# Side-chain choices in a minibinder for a Bacillaceae tail chaperonin

The target was a tail chaperonin from Bacillaceae.

Target sequence: MLIDPNLLDDKVKELPIEFETYEEEVDFKEQLRIWHEKHGHIFMQEISDVLFFFRALSKEELKIAQEVYNDDYERTEYICKTCVIEPIIEDYSLDIFAGVPEILCLSILEESGYTKAQKVKIMIARWEKYMEETENQLPLIIKEAFQDIPLSEIESWTMAKTAEYYVKAKWLLENIRGLKLLSEEEVQQ

Starting binder sequence: MSSEERAKRITELLRRYSEEYGVTVLPPMDPEEYQKRFPEFMGEDGEVDLEKARRLVEEIIRNEGGR

Backbone model:
């Protein structure tokens, strides 16, 4: 029998790993066969000492989560309740489940294939943060002033050469081309 | 046997039987595995930051729905 955290206080039989009897092994195999037939592919993950069995979230169910629920918690709980086969949890907001619905929902979304766009967005956000540092802007500022120098060449320069050309690039851009570069203080704010 | 030890044994047995039973056994969701899968949202203490996890869930839902 599979573990249900809401039933542990009632002497719920725990899932036998080694199957003490032949009948226990048959019951477990039959349960998984029934689940597979009803739900398709099954995932299992241990979260907070509880074994969760779940199926993937369909595109239609994702749309329901987006359109029917306005509250972040309600969407997360909907996804968990919809996909989790066992244990059946009626109220994920109980203190004993703190953190479980969020982590479980992330696993469901990842295994359902919905995290690809977010991962691209995360990579872009990391590069945007990288570019907030003045040091990382220098090759592009130099390239803007001295467009005949390949960017790959500028990026290969020592820090001393980069600093020299940055000072020259800044002067040229500000005094000849009239472009105002942000100060180091303005960038770091 | 502690509940942690029993859960590890269940996971290992299911991993051995995964092809026979049609179950994909995922790594336990602990700080090291979360760091591998969702590194941007780990807290300063190396634990999962639940507020960042909640925001990540919402961002995933919104980004996929906009496709």
């Amino acid at each position: 029998m599979l573990i249900d955290p809401n039933l542990l206080d009632d002497k719920v039989k725990e899932l036998p790993i080694e199957f003490e009897t032949y009948e226990e092994e048959v019951d477990f195999k039959e349960q998984l066969r029934i689940w597979h037939e009803k739900h398709g592919h099954i995932f299992m993950q241990e979260i907070s000492d509880v074994l969760f069995f779940f199926r993937a979230l369909s595109k239609e169910e994702l749309k329901i989560a987006q359109e029917v629920y306005n509250d972040d918690y309600e969407r997360t709980e909907y996804i968990c309740k919809t996909c989790v086969i066992e244990p059946i949890i009626e109220d994920y907001s109980l203190d004993i489940f703190a953190g479980v619905p969020e982590i479980l929902c992330l696993s469901i979304l990842e295994e359902s294939g919905y995290t690809k766009a977010q991962k691209v967005k995360i990579m872009i956000a990391r590069w945007e943060k990288y570019m907030e540092e003045t040091e990382n802007q220098l090759p592009l500022i130099i390239k803007e002033a001295f467009q005949d120098i390949p960017l790959s060449e500028i990026e290969s320069w020592t820090m001393a050469k980069t600093a020299e050309y940055y000072v020259k690039a800044k002067w040229l851009l500000e005094n000849i081309r009239g472009l105002k570069l942000l100060s180091e203080e303005e960038v770091q704010q | 046997m502690s509940s942690e030890e029993r859960a590890k044994r269940i996971t290992e047995l299911l991993r051995r039987y995964s092809e026979e039973y049609g179950v994909t056994v995922l790594p336990p969701m602990d700080p090291e595995e979360y760091q591998k899968r969702f590194p941007e949202f780990m807290g300063e203490d190396g634990e999962v930051d639940l507020e960042k996890a909640r925001r990540l869930v919402e961002e995933i839902i919104r980004n996929e729905g906009g496709r």

All structures and binding effects described here came from computation rather than measurement.

## The binder's first and third helices

Step 1 was Arg9Lys, and its predicted effect on binding was neutral. In the binder's first helix, Arg9 had only grazed target Glu18, whereas lysine lay against it and formed a salt bridge. Exposed ion pairs often gain little over their interactions with water, which may explain the tie. The starting design was kept.

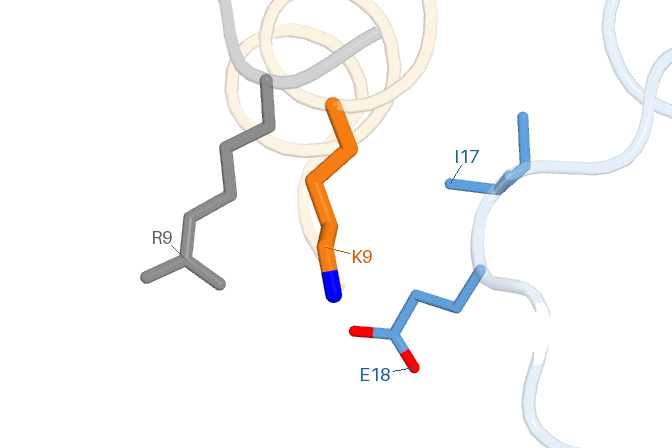
Arg9Lys beside target Ile17 and Glu18, with the old side chain in gray, the new one in orange and target residues in blue. Throughout, dashed lines are the polar contacts of just the one model drawn; the text counts only contacts that most of the models share.

Once step 2 put Tyr21Asn + Ile60Ala into the sequence, predicted affinity was lower. Binder Tyr21 had covered target Phe28, Lys29 and Leu32, but asparagine reached only Leu32. In the third helix, Ile60 had rested against target Leu109, Tyr114, Thr115 and Gln118, a surface that alanine scarcely reached. The binder also shifted on the target. Lost nonpolar packing was the likely cause, at either site or both, and the pair was dropped.

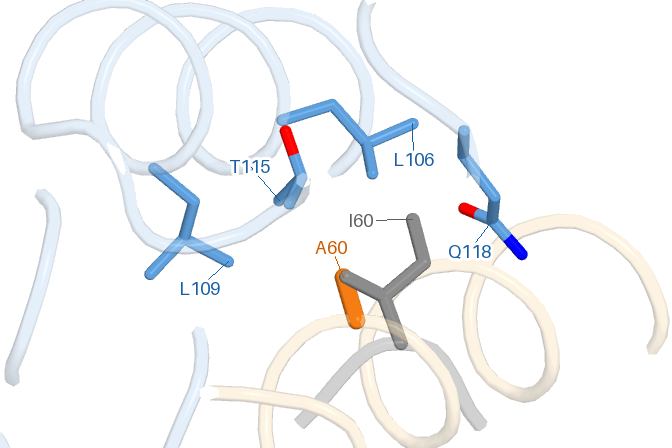
Ile60Ala near target Leu106, Leu109, Thr115 and Gln118, with the old binder laid onto the new pose.

Against the best design so far, Asn63Gln + Glu64Trp in step 3 was predicted to bind about equally well. Binder residue 63 moved its hydrogen bond from target Gln118 to the backbone of Ala117. Trp64 gave up a salt bridge to target Lys59, but lay against Tyr114, Thr115 and Val120 and hydrogen-bonded to the Thr115 backbone. Gains and losses apparently balanced, and neither mutation was kept.

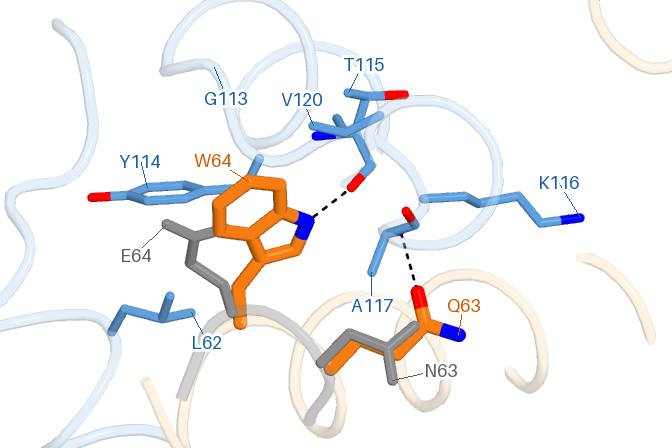
Asn63Gln + Glu64Trp near target Tyr114, Thr115, Ala117 and Val120.

## Charged and nonpolar contacts along the helices

For step 4, Ala7Arg + Tyr34Met, the computed binding outlook was positive. Binder Ala7 had simply touched target Glu46. Arginine formed salt bridges with target Glu46 and Asp49, hydrogen-bonded to the Asp49 backbone and leaned on Leu51. In the second helix, residue 34 moved from target Leu106 to Ile103. A long cation reaching an acidic patch was a plausible source of the gain, although neither mutation was tested alone. Both were carried forward.

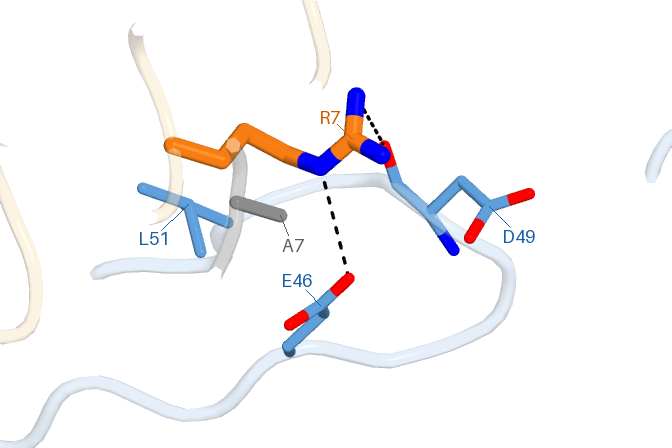
Ala7Arg with target Glu46, Asp49 and Leu51.

With Glu64Gln in place in step 5, expected affinity was essentially unchanged. The amide lost the salt bridge to target Lys59, but touched Leu62 and Tyr114 and hydrogen-bonded to the Tyr114 backbone. The charge therefore seemed replaceable, though Glu64 stayed.

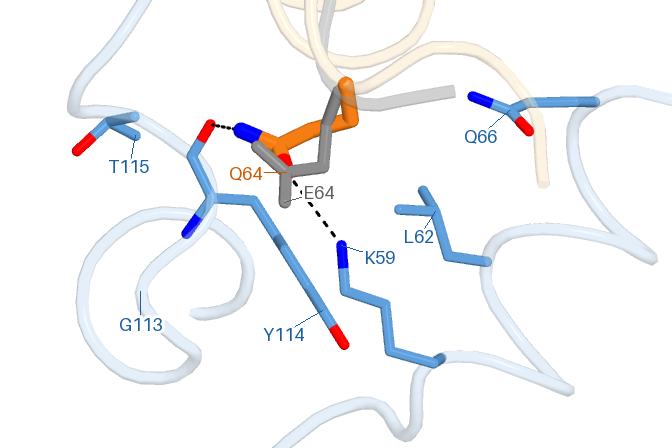
Glu64Gln near target Lys59, Leu62 and Tyr114.

In step 6, Arg67Lys matched the best design so far in modelled binding. The binder's terminal arginine had no lasting contact with the target, and lysine only brushed target Ala117. A conservative swap so peripheral probably had little to act on, and it was not kept.

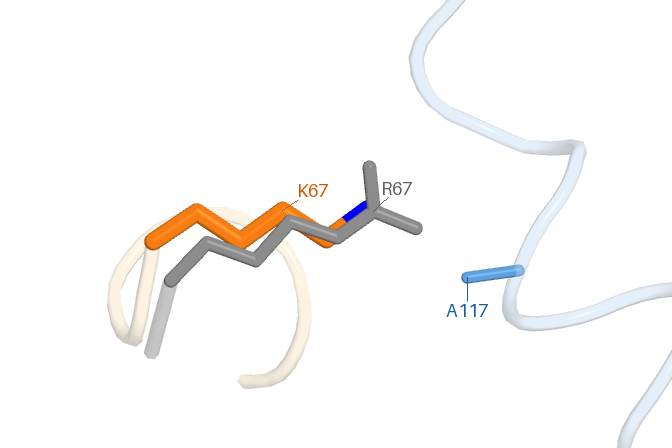
Arg67Lys beside target Ala117.

The predicted outlook for step 7, Arg37Asn + Glu59Thr, was neutral. Binder Asn37 lost arginine's salt bridge to target Glu110, and Thr59 lost glutamate's hydrogen bond to target Gln118. These polar links apparently contributed little net binding. The pair was set aside.

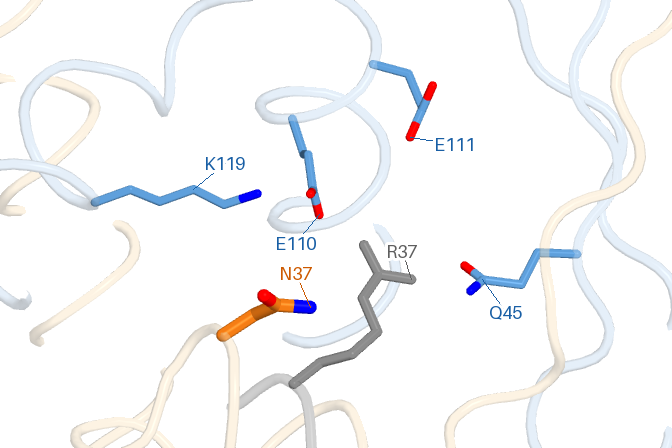
Arg37Asn near target Gln45, Glu110, Glu111 and Lys119.

When step 8 introduced Val57Leu + Glu64Leu, computed affinity stayed about level. Binder Val57 had touched target Cys105, and leucine added Glu102 and Leu106. Leu64 lay on target Leu62 and Tyr114, without the Lys59 salt bridge. Meanwhile, binder Leu56 left target Leu106 and Gln118 for Ile122, so packing may have been redistributed more than improved. Neither mutation was retained.

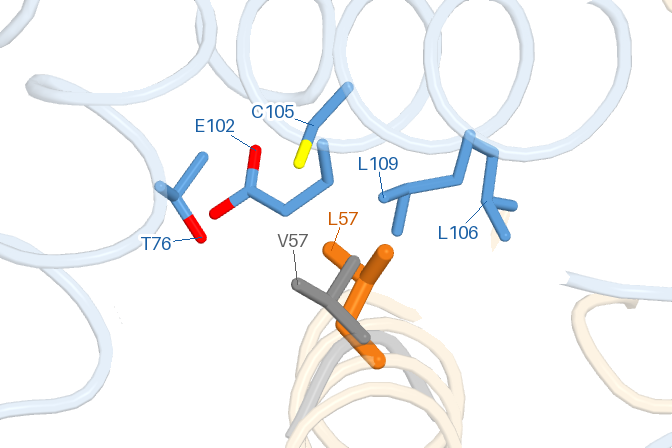
Val57Leu among target Glu102, Cys105 and Leu106.

Compared with the best design so far, Arg7Lys + Tyr21Val in step 9 was expected to bind similarly. Binder Lys7 preserved the salt bridges to target Glu46 and Asp49, suggesting that either long cation suited this patch. Val21 lost a hydrogen bond to target Lys29, but kept a nonpolar group on Leu32 and touched Arg33. Arg7 and Tyr21 remained in the binder.

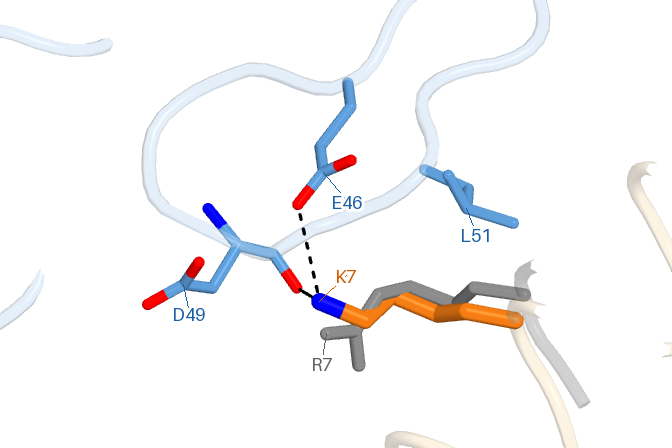
Arg7Lys with target Glu46, Asp49 and Leu51.

Step 10, Arg37His + Ile60Tyr, had a neutral computed outlook. Binder His37 replaced the salt bridge to target Glu110 with a hydrogen bond and met Ile122 and Arg126. Tyr60 stayed on target Leu109 and Thr115, reached Leu106 and also hydrogen-bonded to Glu110, while the binder shifted position. Unlike alanine, tyrosine presumably had enough bulk to cover this surface. The pair was not adopted.

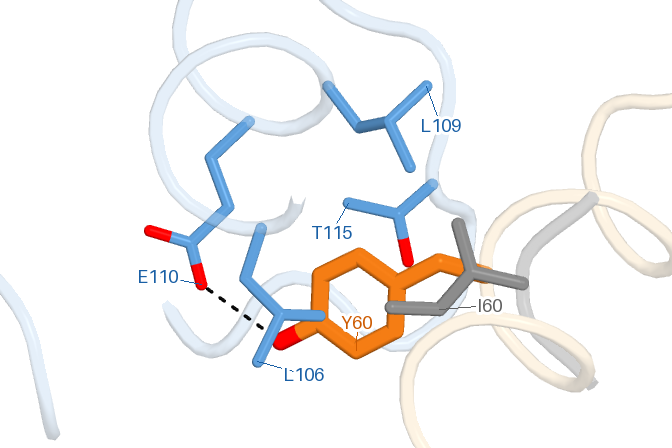
Ile60Tyr near target Leu106, Leu109, Glu110 and Thr115, with the old binder laid onto the new pose.

## The central loop and flanking helices

Once Glu19Lys + Met29Tyr entered the sequence in step 11, predicted affinity was higher. In the loop after the binder's strand, residue 29 kept its backbone hydrogen bond to target Glu46 and its contact with Ile103, while exchanging Gln45 for Ile47. An aromatic ring against these isoleucines plausibly improved nonpolar packing. Binder residue 19 had no stable target contact in either form, but its charge reversal could have acted indirectly. Both mutations were carried forward.

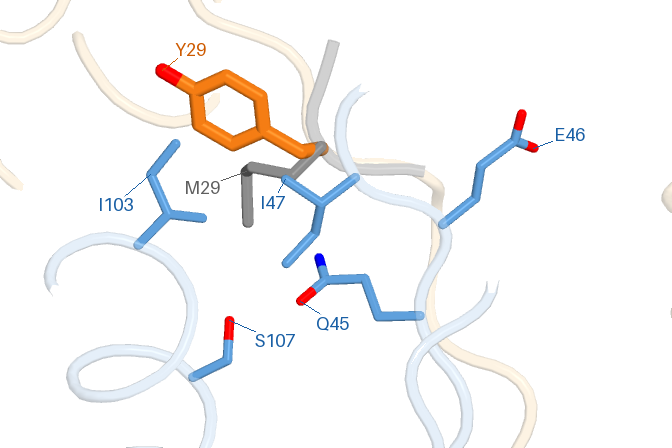
Met29Tyr near target Gln45, Glu46, Ile47 and Ile103.

Against this new best design, Tyr29Arg + Glu64Phe in step 12 was predicted to bind worse. Binder Arg29 kept tyrosine's partners and added contacts, including a hydrogen bond to target Ser107 and a salt bridge to Glu110. Phe64 added target Leu62. However, binder Leu26, Met34 and Phe38 lost their respective contacts with target Met44, Leu106 and Thr115. Those losses, or the cost of placing a charge beside isoleucines, may have outweighed the new bonds. Position 64 had been tolerant, which pointed toward Arg29 without isolating it. The pair was dropped.

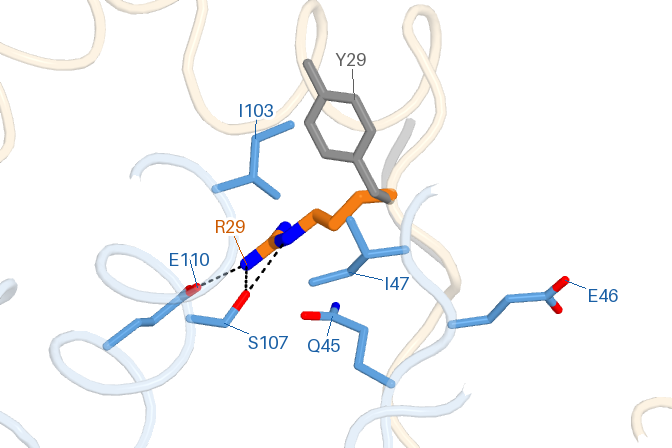
Tyr29Arg near target Ile47, Ile103, Ser107 and Glu110.

For Thr11Met + Gly65Ser in step 13, the modelled effect on binding was neutral. Binder Met11 extended from target Met44 to Leu51, and Ser65 hydrogen-bonded to target Gln66, which glycine had only skimmed. Binder Arg7, however, lost its salt bridge and hydrogen bond to target Asp49, perhaps cancelling these gains. Neither mutation was kept.

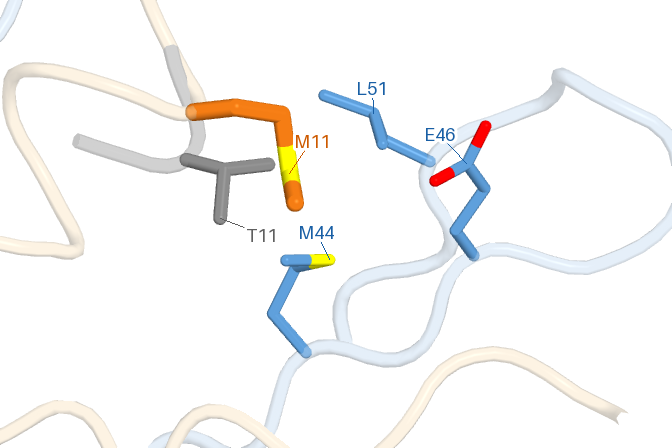
Thr11Met beside target Met44, Glu46 and Leu51.

With Glu59Asp + Glu64Asp installed in step 14, expected affinity was about the same. Shortening binder residue 59 removed its salt bridge to target Lys121, while residue 64 left target Tyr114 and paired with Lys119. One ion pair seemed to substitute for another, and the glutamates stayed.

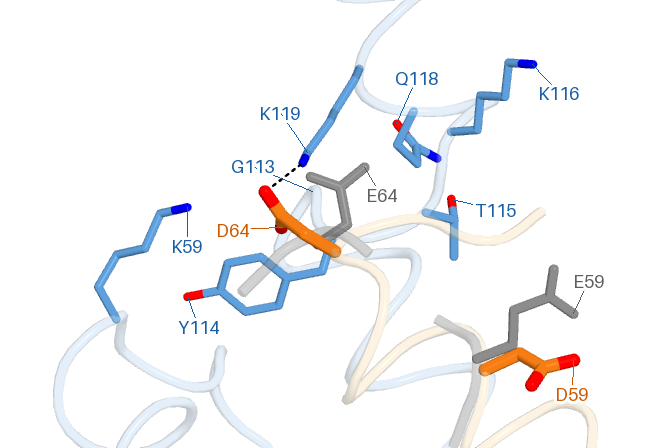
Glu59Asp + Glu64Asp near target Tyr114, Gln118 and Lys119.

## The first helix and adjoining strand

Relative to the best design so far, Leu14Ala in step 15 was predicted to bind better. Binder Leu14 had contacted target Phe28, Leu32, Met44 and Phe53, whereas alanine touched only Phe28, so the local contacts did not explain the gain. Elsewhere, binder Arg9 gained a salt bridge to target Glu25, and the backbone of binder Tyr21 hydrogen-bonded to target His36. The smaller side chain may have let the helix settle differently. The mutation was carried forward.

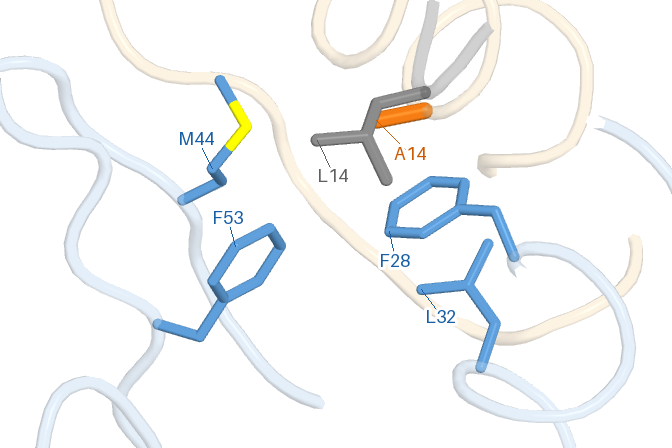
Leu14Ala among target Phe28, Leu32, Met44 and Phe53.

Step 16 was Tyr17Arg + Thr24Met, and its predicted binding outlook was strongly negative. Binder Tyr17 had hydrogen-bonded to target Glu25 and lain across Glu25, Lys29 and Leu32. Arginine offered only a salt bridge to that glutamate, while binder Arg9 and Arg16 lost theirs. In the strand, Met24 kept the backbone pairing with target Ile42 and Met44 and reached Trp127 and Tyr130, but lost threonine's hydrogen bond to His41. Either mutation could have driven the large decline, and both were dropped.

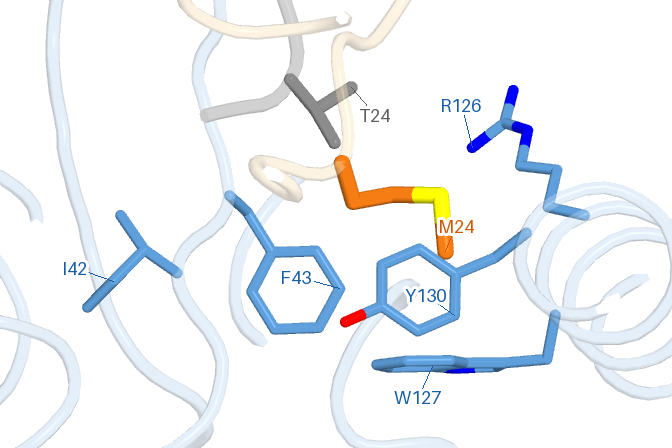
Thr24Met near target Ile42, Phe43, Trp127 and Tyr130, with the old binder laid onto the new pose.

## The whole interface

The best design overall came from step 15 and carried Ala7Arg + Leu14Ala + Glu19Lys + Met29Tyr + Tyr34Met. Its predicted binding was far better than that of the starting design.

Final binder sequence: MSSEERRKRITELARRYSKEYGVTVLPPYDPEEMQKRFPEFMGEDGEVDLEKARRLVEEIIRNEGGR

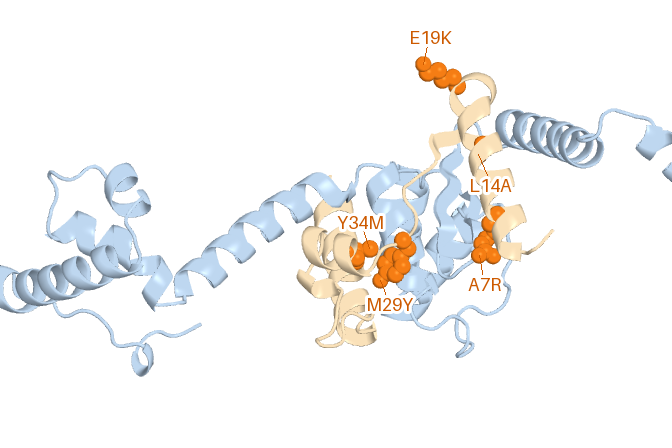
The final complex, with the target in pale blue, the binder in pale orange and side chains that differ from the start as orange spheres.

The predictions favored a binder whose strand and following loop paired with the backbone of target Ile42, Met44 and Glu46. Along that segment, the preferred design placed Thr24 by target His41 and an aromatic Tyr29 against target Ile47 and Ile103. Its first helix offered a long cation at position 7 to target Glu46 and Asp49, a small Ala14 to target Phe28, and Tyr17 and Tyr21 to target Lys29 and Leu32. Its third helix set bulky Ile60 and Ile61 around target Leu109. Among the gains, only that of Ala14 was isolated by a single mutation.

The predictions disfavored shrinking binder positions 21 and 60 together, and they disfavored the pairs that replaced Tyr17 or Tyr29 with arginine, even though new salt bridges formed. Binder positions 9, 37, 59, 63, 64 and 67 accepted substitutions with little effect. Overall, the modelled target rewarded side chains of suitable size and chemistry more reliably than it rewarded added contacts.